# Substitutions in a helical minibinder against a nucleoside deaminase

The site on this nucleoside deaminase, from a Microbacteriaceae bacterium, mixed nonpolar side chains with acidic and basic ones across helices and loops. A binder had to cover the nonpolar surface without leaving charged groups buried and unpaired. All structures and binding effects reported here were computed, and none was measured.

Target sequence: MEFKPGDIFTTDEEKMSVAIAEAHLGLSEGGIPIGAALFDKDGVLLGSGHNLRVQQGDASMHGETSAFRNAGRQRSYKNVTLATSLSPCWYCSGLIRQFNIGRLLVGDDINFKGGQDWVQEHGCDVTVMNDPGLIKVMGDFIIANPTLWNEDIGED

Starting binder, 70 residues: DPELERLEKEIEEIEEEAESDQERAQEYYRLALEIYKLAAEKSGKRAVKFLVLAAKAFSKAAEYSSKALQ

This is the structural model for those sequences.
């Protein structure tokens, strides 16, 4: 479910709230609780989404890629903020690099830390928020669902 | 905003009236989903306020879910 044009998210906490809500929506559907959202330079929500590996049987649909697809075609990403509930994996970090996404907000880099340092080294402004609720829900998910989690990160 | 104030009161009531941490987690989660659905029906500053409240309720659900396992 996407928010309409005119929704303006001013603070980092407001932006992360979208990723938090998406993560929990994904969990309620039986999926992996990872959510993300894209905002333009003025804080206008462009699109949001969550991991759909389970829901759509699609390993490529991480929270970041789901949000990216739902935001639709943008002319430029240099002034876009991506909020993600969990540190972006390797290929989602590649998405950030390919389109020069200007800012990344990370909700949790405790349970998993992917390519955030790499994107930061190459011009992305990275803020790690480490929201306690996100850390808890993702940590509990990994403990309860180790096989599904390992599958999503390419492990055994 | 009377709708937002009612929802904020419901959050407080769950905290005080639930009989267990498991019940708090379940009630917060149910309310968070309701608030999320309401946020999607709104626009502008109201949509943002409702979404922030939903995120707060989701976070409390996660907190109490963890406590119920201890």
């Amino acid at each position: 479910m996407e928010f309409k044009p005119g929704d303006i998210f001013t603070t980092d906490e407001e932006k992360m709230s979208v990723a938090i809500a998406e993560a929990h929506l994904g969990l309620s559907e039986g999926g992996i609780p990872i959510g993300a959202a894209l905002f333009d330079k003025d804080g206008v929500l462009l699109g949001s989404g969550h991991n759909l590996r389970v829901q759509q049987g699609d390993a490529s649909m991480h929270g970041e890629t789901s949000a990216f697809r739902n935001a639709g075609r943008q002319r430029s990403y240099k002034n876009v903020t991506l909020a993600t509930s969990l540190s972006p994996c390797w290929y989602c970090s590649g998405l950030i690099r390919q389109f020069n996404i200007g800012r990344l907000l990370v909700g949790d880099d405790i349970n998993f830390k992917g390519g955030q340092d790499w994107v930061q080294e190459h011009g992305c402004d990275v803020t790690v928020m480490n929201d306690p609720g996100l850390i808890k829900v993702m940590g509990d998910f990994i403990i309860a669902n180790p096989t599904l989690w390992n599958e999503d990160i390419g492990e055994d | 905003d009377p709708e937002l104030e009612r929802l904020e009161k419901e959050i407080e009531e769950i905290e005080e009236e639930a009989e267990s941490d498991q019940e708090r987690a379940q009630e917060y989660y149910r309310l968070a989903l309701e608030i999320y659905k309401l946020a999607a029906e709104k626009s502008g500053k109201r949509a943002v306020k409702f979404l922030v409240l939903a995120a707060k309720a989701f976070s409390k659900a996660a907190e109490y879910s963890s406590k119920a396992l201890q």

The starting binder had no reliably predicted position on the target. Each trial was built on, and compared with, the best design so far, called the template. Substitutions always refer to binder residues.

## Trial 1: F58->L

With F58->L, the binder likely ranked below the template. The substitution replaced an aromatic ring in binder helix 3 with a smaller aliphatic group. Neither version had a dependable binding geometry, so the decline could not be traced to a contact.

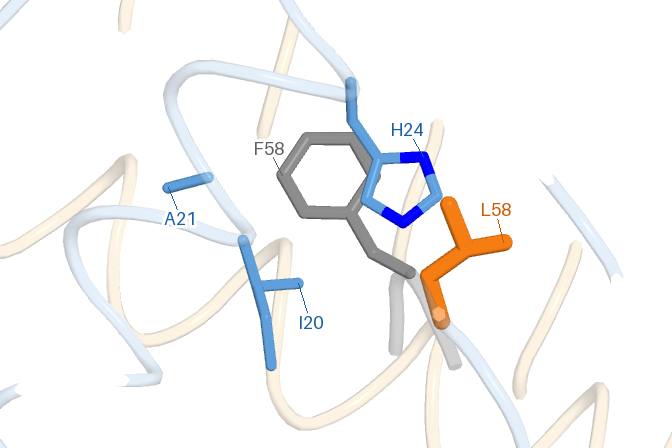
F58->L is shown near target I20, A21 and H24, with the old side chain gray, the new one orange and target residues blue. The close-ups each come from a single predicted structure, whose polar contacts are dashed; the discussion ignores those that don't recur across predictions.

## Trial 2: A55->V and F58->I

Once A55->V and F58->I were introduced, the design became a weaker predicted binder. Both put β-branched side chains into helix 3, where such residues are generally less favorable than alanine. The placement stayed uncertain, and this trial could not separate their effects.

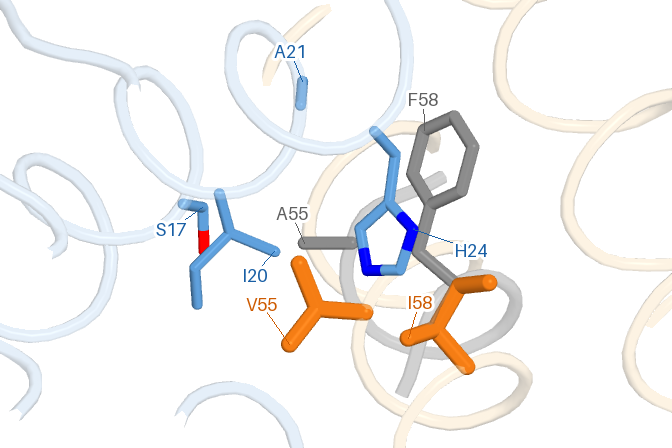
A55->V and F58->I are shown with target S17, I20, A21 and H24.

## Trial 3: A55->V

With A55->V applied alone, predicted binding was roughly maintained, and the template was kept. The binder still lacked a defined position. The result suggested that F58->I had been the costlier part of the preceding pair.

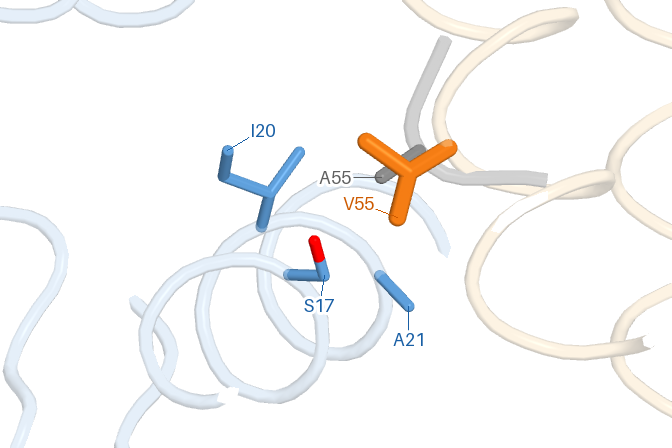
A55->V is shown beside target S17, I20 and A21.

## Trial 4: V48->E and A55->N

For V48->E with A55->N, the computed call was worse. Two small nonpolar side chains on helix 3 became a charged one and a polar one. Both would be costlier to bury, although no reliable model of the complex was available to support that explanation.

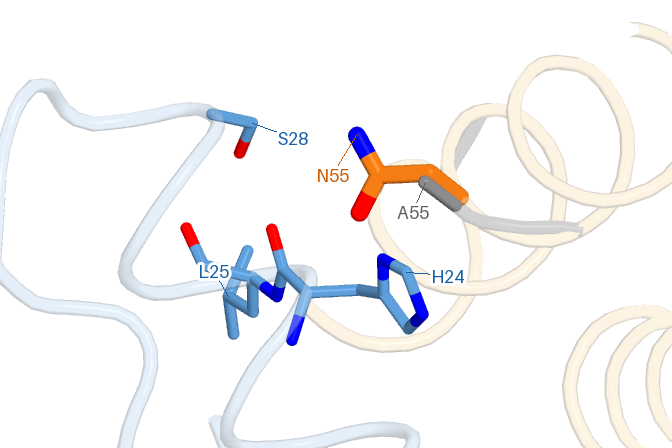
A55->N is shown near target H24, L25 and S28, with the old binder laid onto the new pose.

## Trial 5: S59->E

With S59->E, the binder likely ranked alongside the template, which was retained. Exchanging a short hydroxyl side chain for a longer, negatively charged one in helix 3 left the binding geometry unresolved.

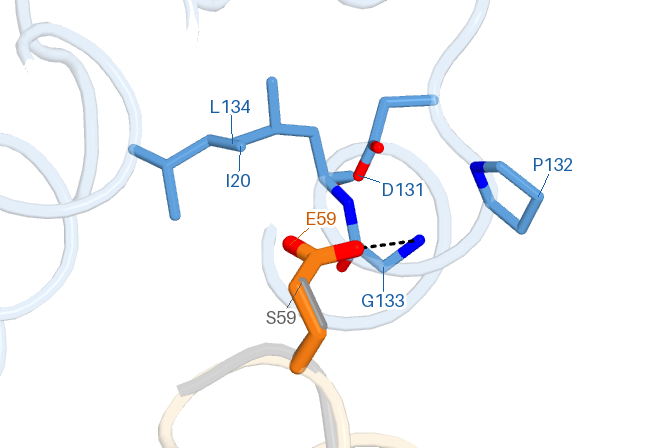
S59->E is shown with target I20, D131, P132, G133 and L134.

## Trial 6: S59->Y

Once S59->Y was introduced, the design was expected to bind more weakly. Tyrosine kept a hydroxyl group but carried it on a large ring. The added bulk may have been unfavorable, though no contacts could be assigned before or after.

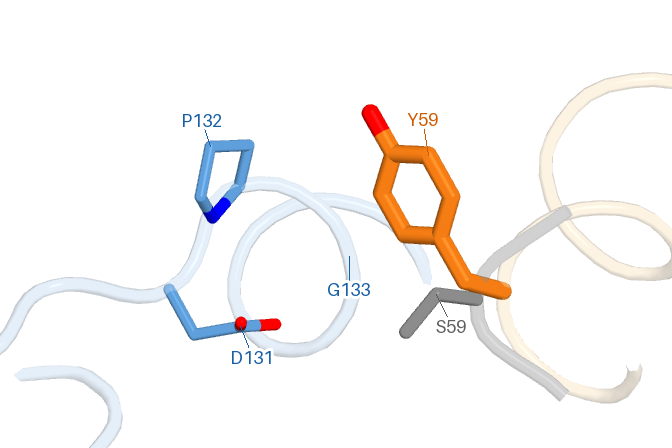
S59->Y is shown near target D131, P132 and G133.

## Trial 7: F58->I

With F58->I applied alone, predicted binding was reduced, again without a settled placement. Both leucine and isoleucine had now fallen short of phenylalanine, which suggested that ring size or shape mattered here beyond simple hydrophobicity.

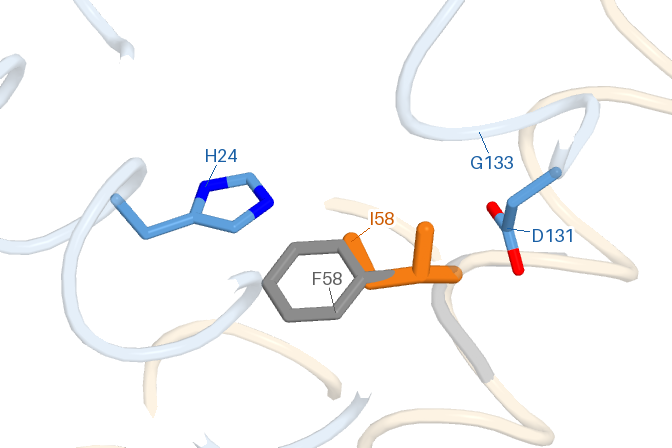
F58->I is shown with target H24, D131 and G133, the old binder being laid onto the new pose.

## Trial 8: Y36->L and F58->Y

For Y36->L with F58->Y, the predicted call was worse. Helix 2 lost a phenolic ring, while the ring in helix 3 gained a hydroxyl group. The complex remained poorly defined, and neither substitution could be blamed individually.

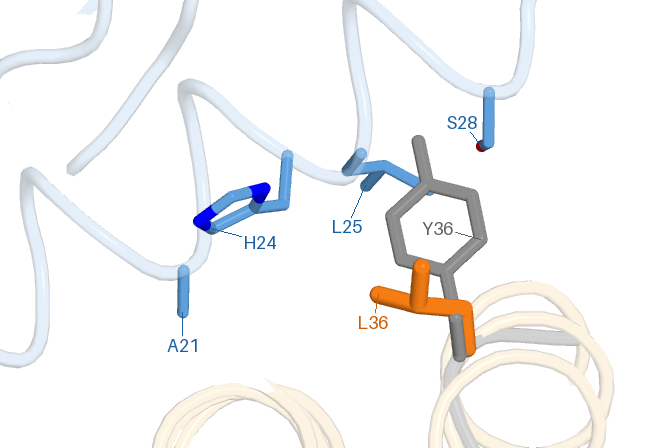
Y36->L is shown near target A21, H24, L25 and S28, with the old binder laid onto the new pose.

## Trial 9: S59->N and L69->N

With S59->N and L69->N, the binder likely ranked above the template, and both substitutions were carried forward. The binder now adopted a defined position, in which N59 hydrogen-bonded to target D131 and lay against target G133. N69, near the end of helix 3, made no persistent contact with the target.

An amide can donate a hydrogen bond to a carboxylate, and glycine leaves room for close approach. N59 was therefore the more plausible contributor, although it was not tested alone.

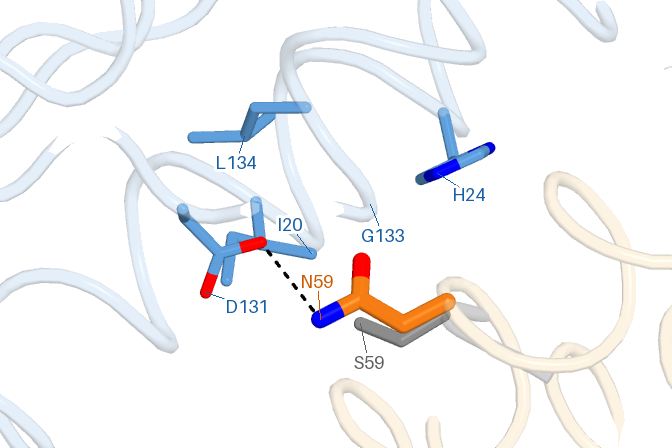
S59->N is shown with target I20, H24, D131, G133 and L134.

## Trial 10: Y28->L

Once Y28->L was introduced, the design became a tighter predicted binder and the new template. Neither side chain at this helix 2 position made lasting contact with the target, but the neighboring binder residue Y29 gained packing against target H24. The benefit was probably indirect, perhaps through a change in how helix 2 sat.

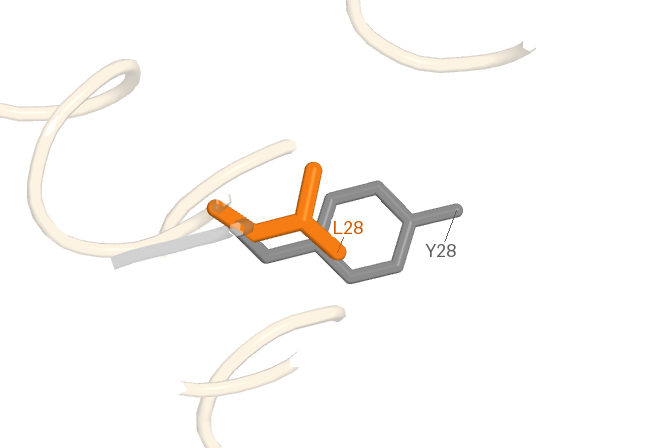
Y28->L is shown, with no target residue close enough to be drawn.

## Trial 11: N59->L and S66->D

With N59->L and S66->D applied, predicted binding was sharply reduced. In the template, N59 had hydrogen-bonded to target D131 and rested against target I20 and G133, while S66 had only grazed target K136 and D140. The variant no longer had a reliable position on the target.

Leucine could not replace the hydrogen bond, and the new aspartate may have been repelled by target D140 despite the nearby lysine. Either change could have contributed.

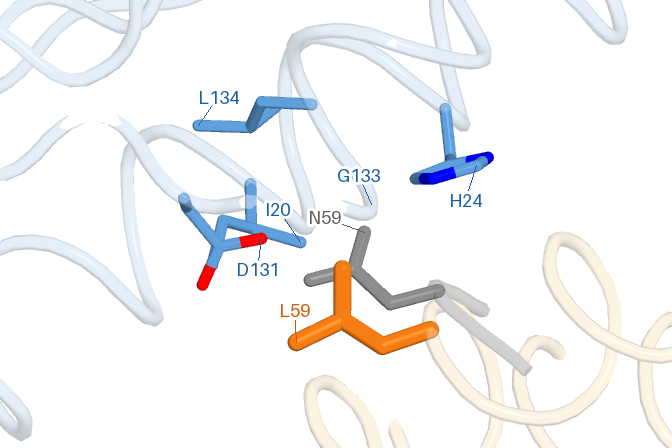
N59->L is shown with target I20, H24, D131, G133 and L134.

## Trial 12: Y29->L and F58->L

For Y29->L with F58->L, the computed call was much worse. Y29 had packed against target H24 and S28 and hydrogen-bonded to their backbone, and F58 had covered target A21 and H24. With both rings gone from around H24, the defined binding geometry disappeared. The loss agreed with the earlier cost of F58->L, but the share due to Y29->L was unknown.

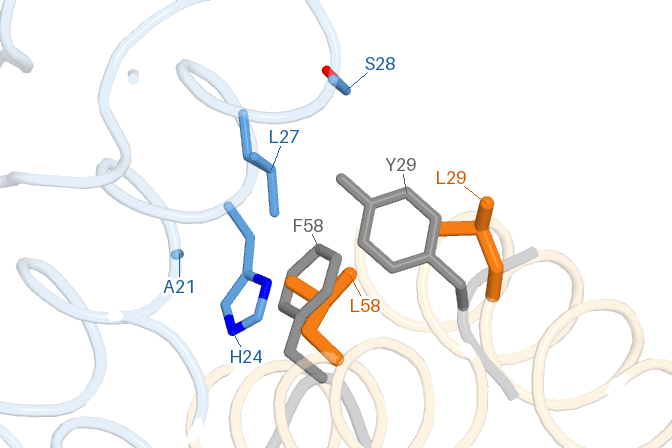
Y29->L and F58->L are shown with target A21, H24, L27 and S28.

## Trial 13: A55->V

With A55->V, the binder likely ranked far below the template. Valine touched target S17 and I20, as alanine had, but the surrounding interface shifted. Binder Y29, V52 and F58 lost their packing against target S28, E14 and A21, respectively. Binder L33 gained contact with target S28, and binder A62 and S66 with target K136.

The extra methyl groups probably wedged apart closely fitted helices. The same substitution may have been neutral in trial 3 because that template had no defined fit to disturb.

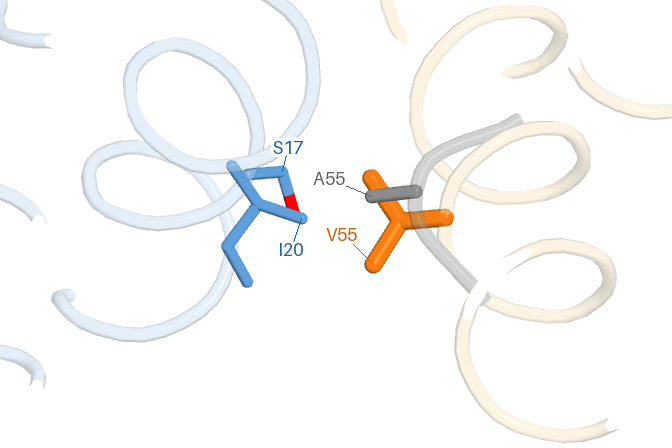
A55->V is shown against target S17 and I20.

## Trial 14: L33->I

Once L33->I was introduced, the design became a much weaker predicted binder. L33, in helix 2, had lightly touched target L25, whereas I33 lightly touched target S28. These marginal contacts did not explain so large a loss. Branching closer to the backbone may have disturbed the helix or its packing.

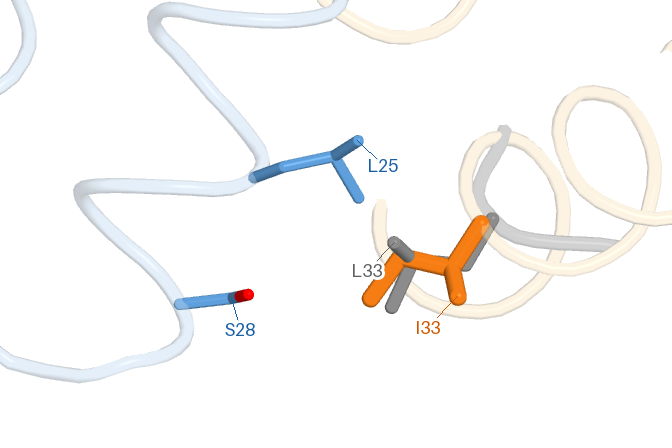
L33->I is shown beside target L25 and S28.

## Trial 15: L51->V

With L51->V applied, predicted binding was enhanced, and the variant became the template. L51, in helix 3, had packed against target M1, F3, F9 and V18. Valine kept the contacts with F3, F9 and V18 and exchanged M1 for S17.

Elsewhere, binder L33 gained packing against target S28, and binder Y36 both touched and hydrogen-bonded to target E22. The shorter side chain apparently still suited the hydrophobic patch while letting helix 2 settle closer.

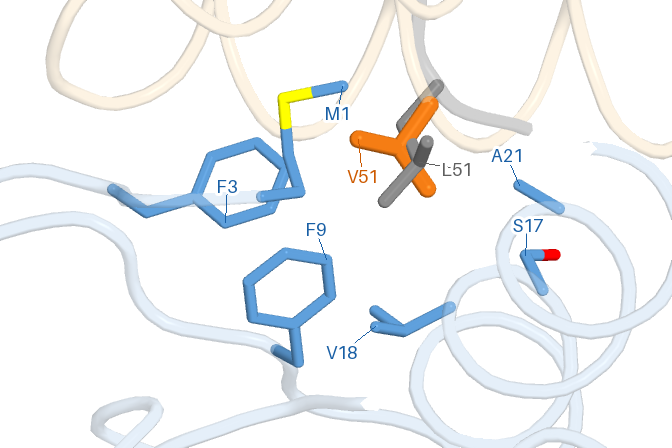
L51->V is shown among target M1, F3, F9, S17, V18 and A21.

## Trial 16: Y36->V

For Y36->V, the predicted call was better, and the substitution was retained. Y36 had contacted target M1, A21, E22 and L25, with a hydrogen bond to E22. Valine gave up M1 and E22, kept A21 and L25, and reached target F3.

The hydrogen bond was thus dispensable, and a compact nonpolar group seemed to fit this surface better. The unfavorable pair in trial 8 had included leucine here, but together with F58->Y and on a different template.

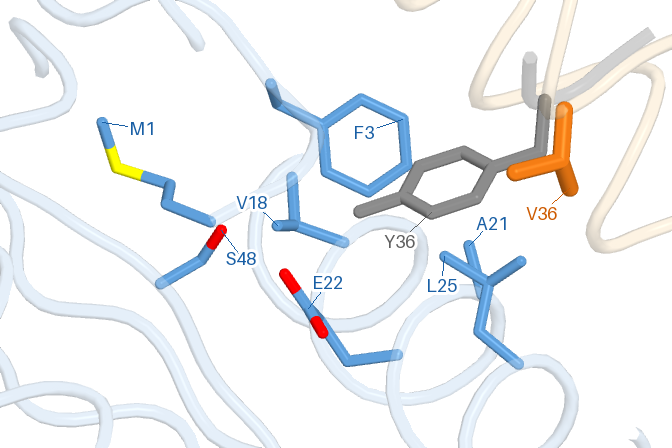
Y36->V is shown with target M1, F3, V18, A21, E22, L25 and S48.

## Trial 17: Y29->D and A40->L

With Y29->D and A40->L, the binder likely ranked above the template, and both were adopted. A40, in helix 2, had only brushed target E2, F3 and K4, whereas L40 packed against target M1, E2, F3 and L25. Y29 had hydrogen-bonded to and packed against target H24, but D29 had no stable contact. Binder V36 also lost contact with target F3, and binder E41 lost a backbone hydrogen bond to target K4.

Added hydrophobic burial by L40 plausibly outweighed these losses, though neither substitution was isolated. A ring at position 29 was evidently not required in this design.

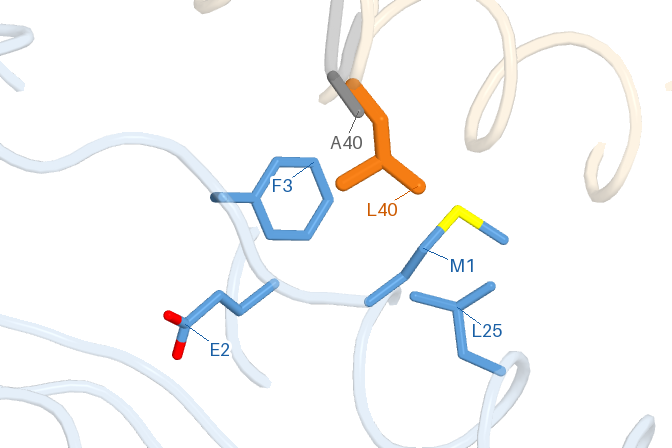
A40->L is shown against target M1, E2, F3 and L25.

## Trial 18: E41->M

Once E41->M was introduced, the design was predicted to bind neither more tightly nor more weakly, and the template was kept. E41, in helix 2, had made only glancing contact with target K4, and methionine found no steady partner. Binder A62 gained packing against target G133, to no evident benefit. Position 41 appeared peripheral to the interface.

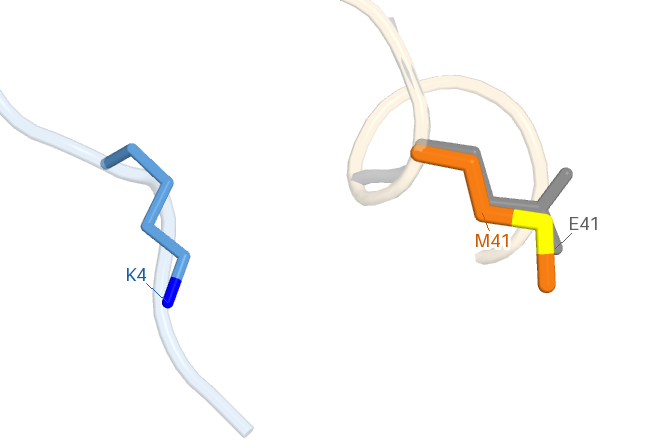
E41->M is shown near target K4.

## Trial 19: L40->F and N59->L

With L40->F and N59->L applied, predicted binding was reduced, and neither was kept. F40 contacted the same target residues as L40, namely M1, E2, F3 and L25. N59 had by then only lightly touched target D131 and G133, while L59 packed against target I20, G133 and L134. Binder D29 gained a hydrogen bond to target H24 and binder F58 gained contact with target L27 and V137, but binder A62 lost target K136.

The added contacts did not yield a better design. The larger ring may have crowded its site, or a polar group may still have been preferable near target D131.

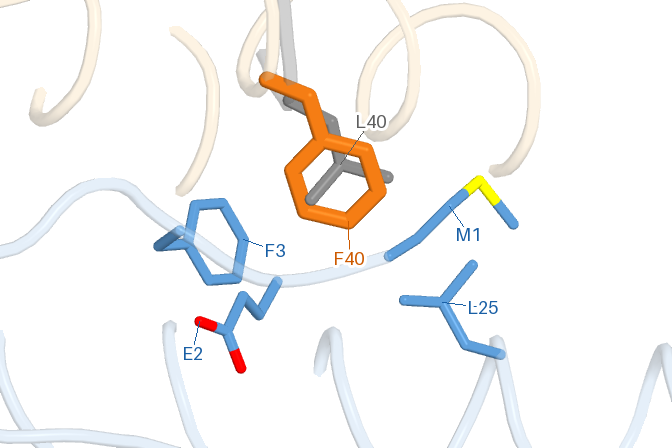
L40->F is shown against target M1, E2, F3 and L25.

## The final design

The best design came from trial 17 and carried Y28->L, Y29->D, Y36->V, A40->L, L51->V, S59->N and L69->N. It was predicted to bind far better than the starting binder, with a confidently modelled interface.

Final sequence: DPELERLEKEIEEIEEEAESDQERAQELDRLALEIVKLALEKSGKRAVKFVVLAAKAFNKAAEYSSKANQ

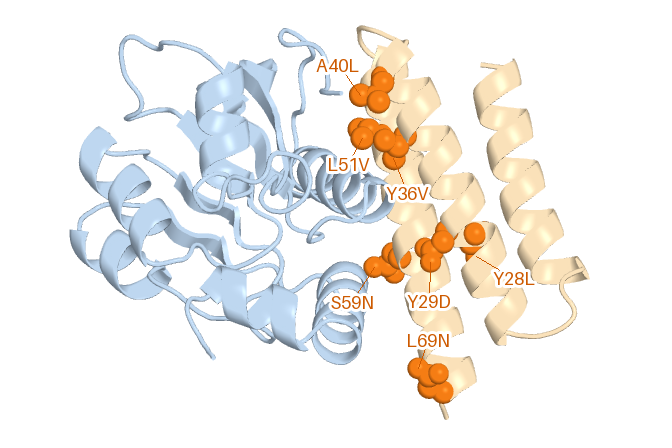
The final complex is shown with the target pale blue, the binder pale orange and the side chains that differ from the start as orange spheres.

## What the predictions favored at this site

The predictions favored a largely nonpolar face on binder helices 2 and 3, with closely matched side-chain sizes. On helix 2, L33 met target L25 and S28, a compact V36 met target A21 and L25, and the longer L40 covered target M1, E2, F3 and L25. In the connecting loop, G44 made a backbone hydrogen bond to target D7.

On helix 3, valine was preferred to leucine at position 51, against target F3, F9, S17 and V18. V48 contacted target F9 and E14, V52 contacted target E14, and A62 contacted target K136. Position 55 favored a side chain as small as alanine against target S17 and I20, and position 58 favored phenylalanine against target I20 and H24. Asparagine was the best-supported choice at position 59, near target D131, although its hydrogen bond did not persist and its benefit was seen only in a pair. Away from the interface, leucine was preferred to tyrosine at position 28.

The predictions argued against added bulk at position 55 once the helices were seated, isoleucine at 33, aliphatic replacements at 58 and tyrosine at 59. Leucine at 59, aspartate at 66, phenylalanine at 40 and glutamate at 48 appeared only in unfavorable pairs, so the case against each was weaker. Overall, a close fit appeared to count for more than larger side chains or additional contacts.